# Designing a minibinder against a SixA family phosphatase

The surface we are looking at today belongs to a SixA phosphatase family protein from Jannaschia. Part of it is a pocket lined with arginines and histidines. Beside that lies a stretch of short helices and loops, where proline, alanine and leucine sit among charged residues.

Here is the target, which may be one domain of the full protein: MKLIFLRHAHAKHGGVDFDRPLKRAGHDEAARLGQWLRAQDHVPTRILCSAARRTRETAAALDLPAAEIAYRDDLYGATATKIDTLATPAPGETLMIVAHNPGICEAAHAALRRPPDHLRFAAFPPCACLVVDAADGLPGRCLAFVVPGDF

And here is the starting binder, 67 residues in three helices: NSDDDSLSSAEYRERVRRIIKRLYARKEYDKNADSPEEEAKYVEKLRKKFGISERMAKVIKDYFEDI

Modelled complex:
Amino acid sequence: MKLIFLRHAHAKHGGVDFDRPLKRAGHDEAARLGQWLRAQDHVPTRILCSAARRTRETAAALDLPAAEIAYRDDLYGATATKIDTLATPAPGETLMIVAHNPGICEAAHAALRRPPDHLRFAAFPPCACLVVDAADGLPGRCLAFVVPGDF
Amino acid sequence: NSDDDSLSSAEYRERVRRIIKRLYARKEYDKNADSPEEEAKYVEKLRKKFGISERMAKVIKDYFEDI
């Protein structure tokens, strides 16, 4: 059982917040992350994705067509408590959650017995990705934490 | 530039987290910077307020882009 916490890639500013699209660089970094996930064998079987445009575009850019994706309004601006409630992988499952700060950052911190040494973990920047081994329950062990530039 | 380079990973993360919590609790963040100039001004404000490097200030700015 694995959990993957993903913050959406870099998005454009302005307009209605729910509808903000990714920047071109955001699409590119999400595509590279998808390649990295496949190469590392961290491919989700199921994705819970905020219904906001920037999170939907991030999930699409990963190019993970075998994953079962559910788009959820209640992940838009979700608290860490809400995310923790949803972060329940089935036996043998790899569950990915795609959401927003502050909730995704706080949920990721709460999911680990120890934070990784990575300097960027504290702030969980756009397209930050945490992979957690949850086989022995939560909080679990960090299998990987990567940000743009690492992939 | 100055003190960031001498921090352990744990110390760096703790300082970043402490600043983020303070800014969030006091609502002293700016998520609506719409231009490179506005972003640069906000980054410089953070640098001066907390005595931190430009690199750390940009990390903190990026945290708040969703809020």

No laboratory test stands behind the structures or binding effects I describe; all came from a prediction model.

At the start, the binder's first helix lay along the target's E106, H109 and residues 116 to 123. Y63, on the binder's third helix, rested against the target's N101, P102, C105 and A123. The binder's tail reached into the pocket, where its D66 formed salt bridges with the target's R7, R20 and R54. A script chose the mutations, and each trial was compared with the best design so far, which I call the parent sequence.

## The end of the third helix and the tail

Trial 1 combined A33K and Y63E. If I had to sum up the prediction in two words, they'd be much worse. The model could no longer place the binder with confidence. The binder's A33, in a loop, had only grazed the target's H13, whereas Y63 had filled the space by the target's P102, C105 and A123. Putting a charged glutamate on that largely nonpolar patch was the likelier problem, though the two mutations were not separated.

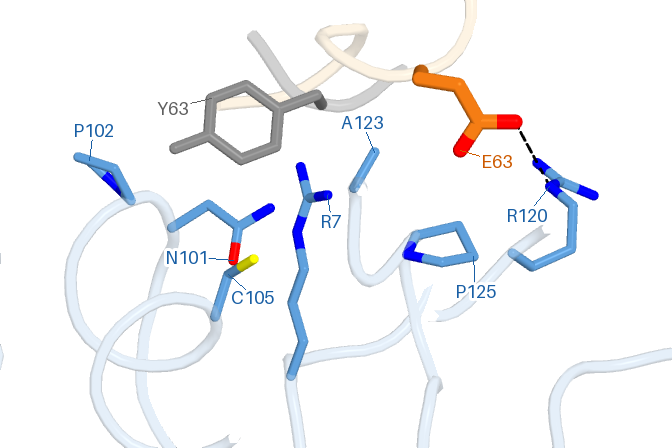
Y63E near the target's N101, P102, C105 and A123, with the old side chain in gray, the new one in orange and target residues in blue. Dashes in these pictures mark polar contacts in a single prediction; the text follows the consensus of the predictions, so the two can differ.

Trial 2 brought D30H and E65Y, and predicted binding went in neither direction. Loop position 30 made no lasting contact with either side chain. In the tail, E65 had touched the target's H13 and hydrogen bonded through its backbone to the target's R20; the tyrosine's backbone bonded to the target's R7 instead. Backbone bonds are open to almost any residue, which may explain the tolerance.

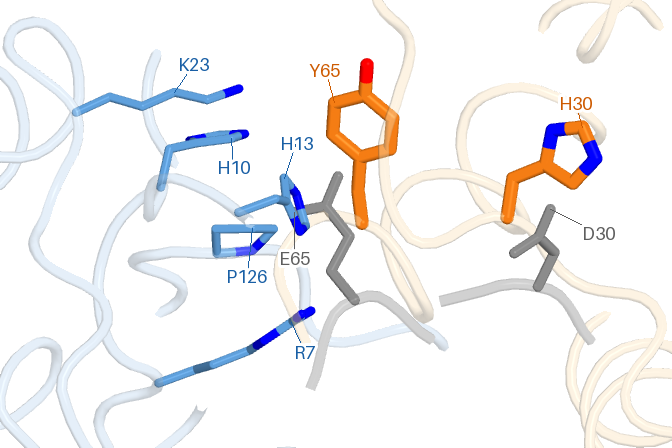
E65Y and D30H, with the target's R7, H10, H13 and K23.

Trial 3 was I67M, at the binder's last residue. As a result, predicted affinity rose. Isoleucine had leaned on the target's P102, while methionine lay against the target's N101 and made a backbone hydrogen bond to its R54. The binder's D66 also gained a salt bridge to the target's K23. I suspect the flexible, unbranched side chain let the tail settle more comfortably. This design became the parent sequence.

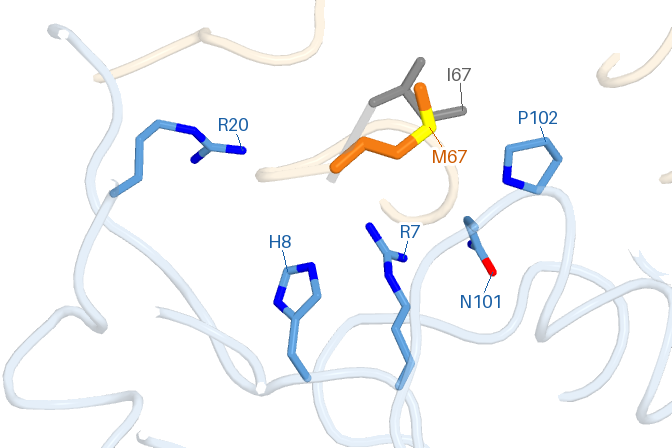
I67M near the target's R7, N101 and P102, with the old binder superimposed on the new pose.

## The first helix and its reach to the pocket

After trial 4, Y12F with K21F, the binder was predicted to bind more tightly. At position 12, phenylalanine kept tyrosine's contact with the target's L119, a greasy partner that has no need of a hydroxyl. At position 21, lysine had made no stable contact, and the new ring lay against the target's E106. The binder's R13 also reached the target's L119, and its R17 engaged the target's A122. The helix appeared better seated, though I can't credit either mutation alone. Both were carried forward.

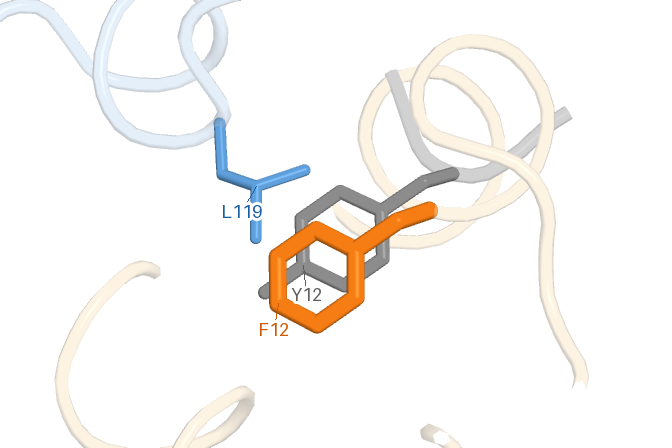
Y12F beside the target's L119.

The binder in trial 5, bearing F12L and R17E, was predicted to engage the target far less tightly than the parent sequence did. No reliable complex emerged. The binder's R17 had formed a salt bridge with the target's E106 and hydrogen bonds to its H109 and the backbone of A122. A glutamate there would face a like charge, which plausibly did much of the damage. The smaller leucine at 12 may also have covered the target's L119 less well.

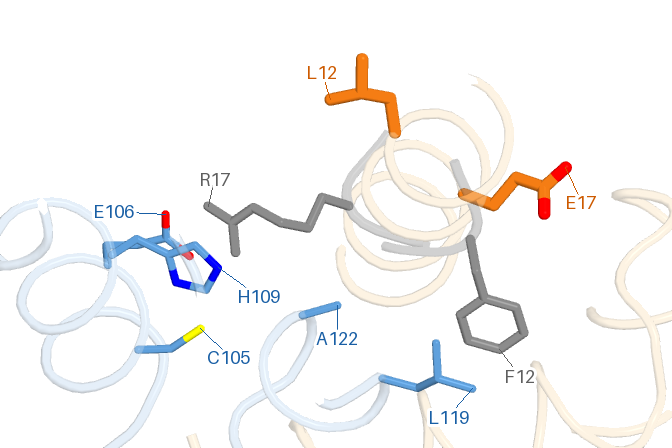
R17E and F12L superimposed on the earlier pose, with the target's E106, H109, L119 and A122.

Trial 6 paired V16A in the first helix with D66G in the tail. In a word, the prediction was better. Valine had rested on the target's A122, which alanine only brushed. By this stage the binder's D66 had lost its original salt bridges and was contacting the target's A11. Glycine gave that up but kept the backbone hydrogen bonds to the target's H8 and R20.

Elsewhere, the binder's S9 met the target's D117, its R55 met the target's L119, and its M67 backbone bonded to the target's H100. Smaller residues may have let the binder sit closer, though their separate shares are unknown. Both joined the parent sequence.

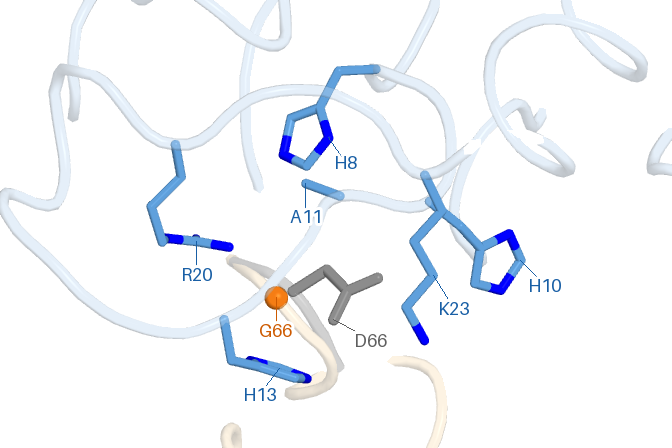
D66G among the target's H8, H10, A11, H13 and R20.

## The connecting loop and position 65

Trial 7 was S35T, and the summary for predicted binding was no movement. Neither residue at this loop position held a contact with the target, so the added methyl group presumably had nothing to act on.

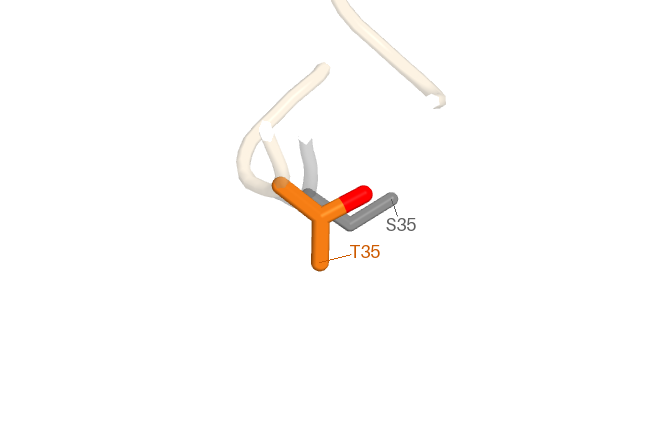
S35T, with no target residue near enough to show.

With trial 8, E14A and E65N, predicted affinity was neither gained nor lost. Position 14 of the first helix stayed clear of the target, and asparagine at 65 kept glutamate's backbone bond to the target's R7. Neither negative charge seemed to be needed.

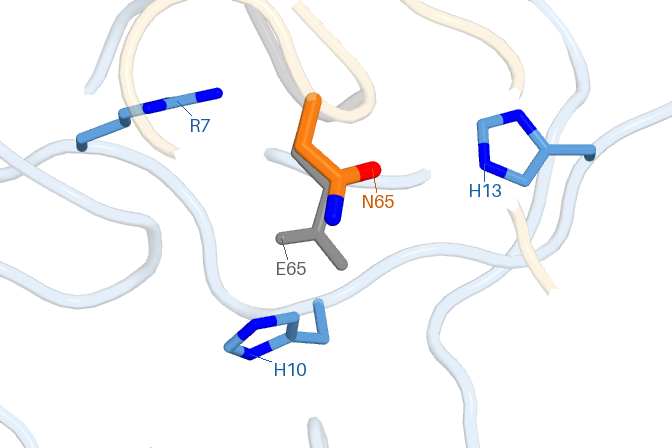
E65N near the target's R7, H10 and H13.

After trial 9, A33I, the binder was expected to bind much as before. Alanine's faint touch on the target's H13 disappeared, and the larger isoleucine found no regular partner.

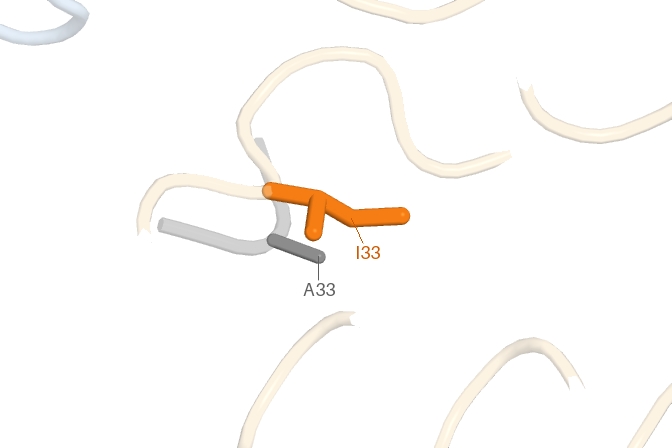
A33I, with no target residue within drawing distance.

The binder in trial 10, carrying E65N alone, was modelled as holding the target about as tightly as the parent sequence did. The backbone bond to the target's R7 persisted, and the asparagine added a hydrogen bond to the target's H13. So an extra hydrogen bond need not improve a design, perhaps because an exposed one merely replaces a bond to water.

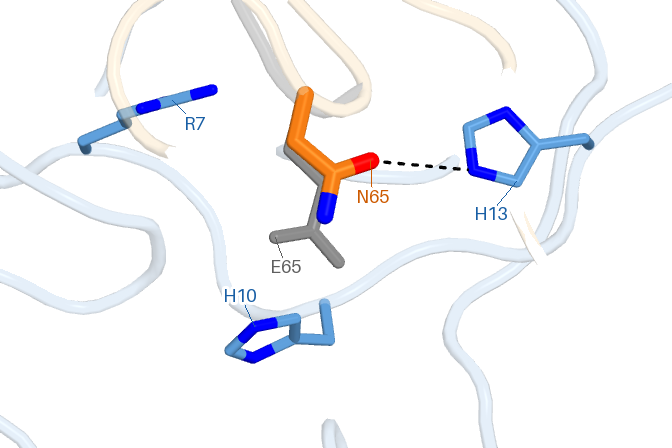
E65N with the target's R7, H10 and H13.

## The pocket and its rim

Trial 11 made D62Q and G66H. My short verdict on the prediction would be far worse. The model found no dependable arrangement for the pair of proteins. On the third helix, D62 had formed a salt bridge with the target's R120, touched its P125 and made a backbone bond to its R7. Neutral glutamine could not keep the salt bridge. Meanwhile, histidine may have been too bulky where glycine's backbone met the target's H8 and R20, a site that had accommodated the smaller aspartate. Either mutation could have been responsible.

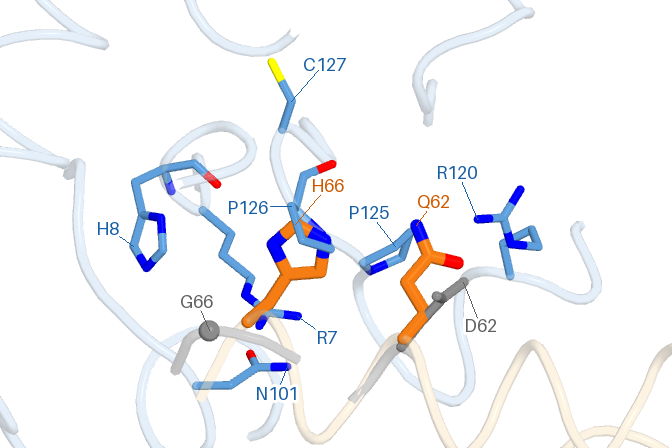
G66H and D62Q superimposed on the earlier pose, with the target's R7, H8, R120 and P125.

Trial 12 brought F21N and M67F, and predicted binding headed downward. Asparagine lost the contact that the ring at 21 had made with the target's E106. Phenylalanine at 67 touched the target's N101 and P102 and kept the backbone bond to its R54, but lost the one to H100. The binder's R13 also slipped off the target's L119. Both mutations gave something up, so I can't divide the blame.

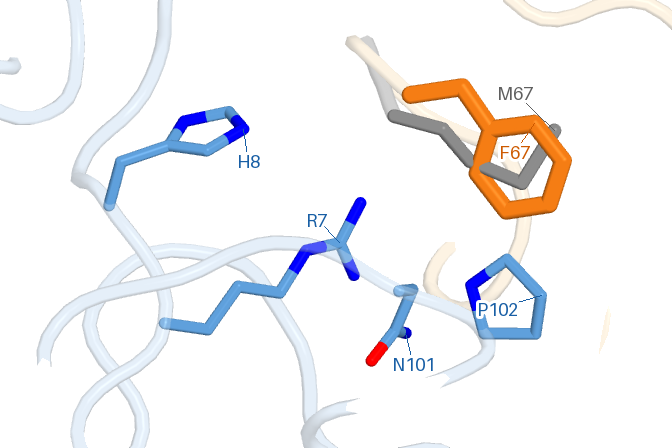
M67F near the target's R7, H8, N101 and P102.

## The binder's outer surface

Trial 13, K27G with A33I, left predicted affinity essentially where it was. Loop position 27 was away from the target before and after. This time the isoleucine's backbone hydrogen bonded to the target's H13, which alanine had only skimmed, but that peripheral contact brought no evident benefit.

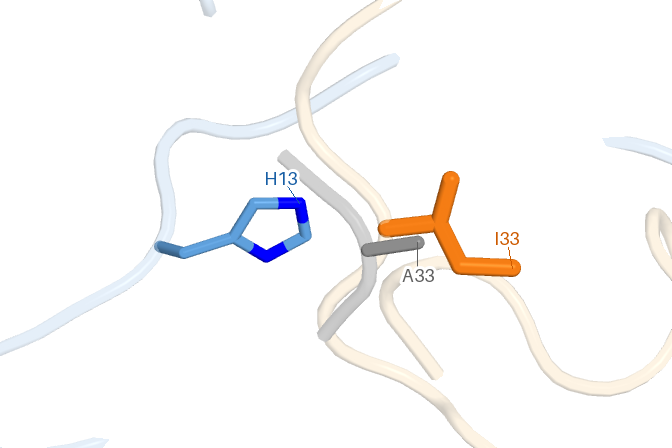
A33I beside the target's H13.

After trial 14, K41E, the binder was predicted to bind as it had before. This position on the second helix had no settled contact with the target in either form, which probably explains why even a charge reversal passed unnoticed.

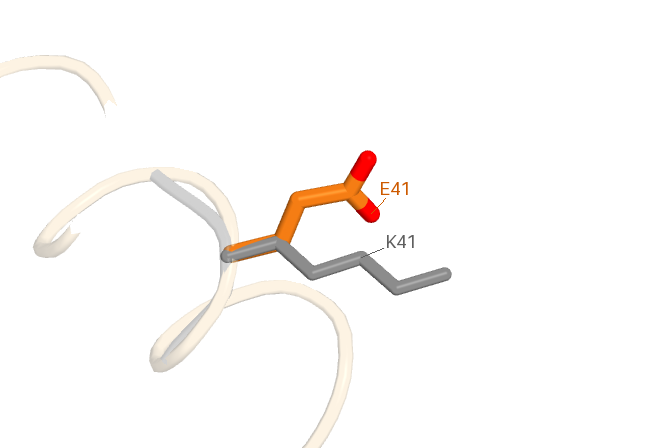
K41E, with no target residue close enough to appear.

The binder in trial 15, bearing N1M and E65N, engaged the target about as tightly as the parent sequence, according to the model. Its first residue remained out of contact, and position 65 again bonded through its backbone to the target's R7. New backbone bonds from the binder's D34 and Y63, to the target's K23 and R7 respectively, made no clear difference.

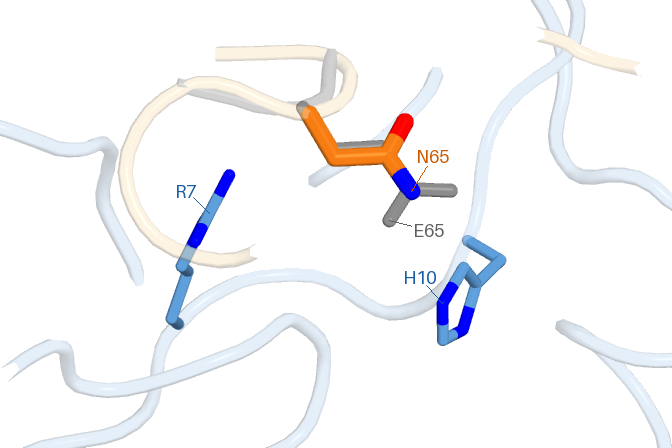
E65N next to the target's R7 and H10.

## The surface around the target's E106

Trial 16 combined N32H and Y63M. Summed up briefly, the predicted result was much worse. The binder again had no trustworthy placement. Its N32 had made only glancing contact with the target's H13. Its Y63 had nestled against the target's P102, C105 and A123 while hydrogen bonding to E106. Methionine is hydrophobic but offers neither a flat ring nor a hydroxyl. Together with trial 1, this suggested that tyrosine itself mattered, although both trials included a second mutation.

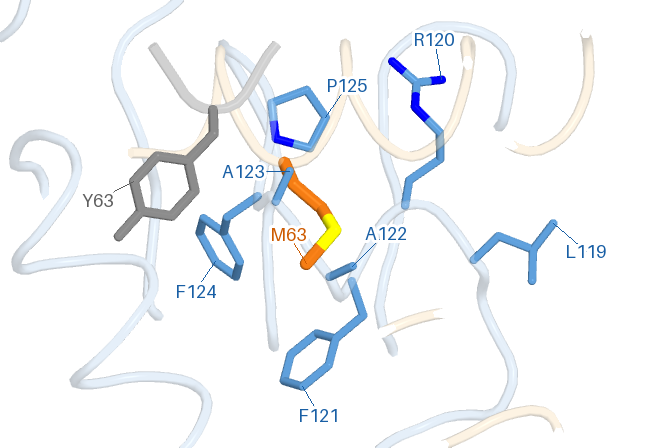
Y63M superimposed on the earlier pose, with the target's L119 through P125.

Trial 17 was R17I with F21P, and predicted binding fell steeply. Isoleucine still touched the target's H109, but arginine's salt bridge to the target's E106 and its hydrogen bonds were gone. Proline lost the ring's contact with that same glutamate and may have distorted the first helix. The binder's Y63 also let go of the target's E106, and its R13 lost bonding or contact with the target's P116 and L119. The loss of grip around that glutamate fits the result, without singling out either mutation.

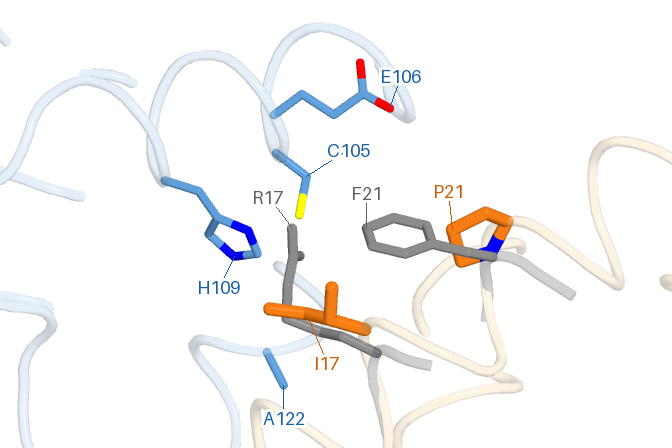
R17I and F21P with the target's C105, E106, H109 and A122.

## What this target wants

The best design overall came from trial 6 and carried Y12F, V16A, K21F, D66G and I67M. It was predicted to bind far better than the starting binder, with a confidently modelled interface.

Its sequence was: NSDDDSLSSAEFRERARRIIFRLYARKEYDKNADSPEEEAKYVEKLRKKFGISERMAKVIKDYFEGM

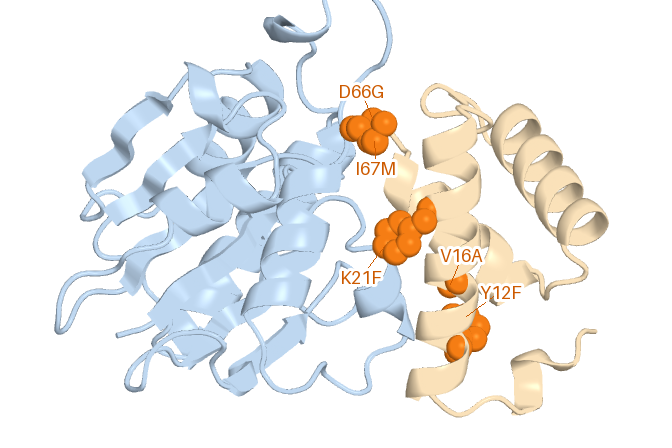
The final complex, with the target in pale blue, the binder in pale orange and side chains that differ from the start as orange spheres.

On the binder's first helix, the predictions favored arginine at 17, facing the target's E106, H109 and A122. They also favored phenylalanines at 12 and 21, against the target's L119 and E106, and a small residue at 16. The binder's R13, I20 and Y24 completed that face but were never varied.

On the third helix, they favored tyrosine at 63, over the target's P102, C105 and A123, and aspartate at 62, opposite the target's R120. In the tail, they favored glycine at 66 and flexible methionine at 67, with the backbone supplying the hydrogen bonds to the basic pocket. Position 65 accepted varied side chains, and mutations confined to the binder's outer surface offered no predicted gain.

The designs predicted to fare worst had removed R17 or Y63, in one case also putting proline in the first helix, or had neutralized position 62 while adding bulk at 66. Those mutations all came in pairs, so the individual causes remain inferences, but they are the changes the predictions advise avoiding.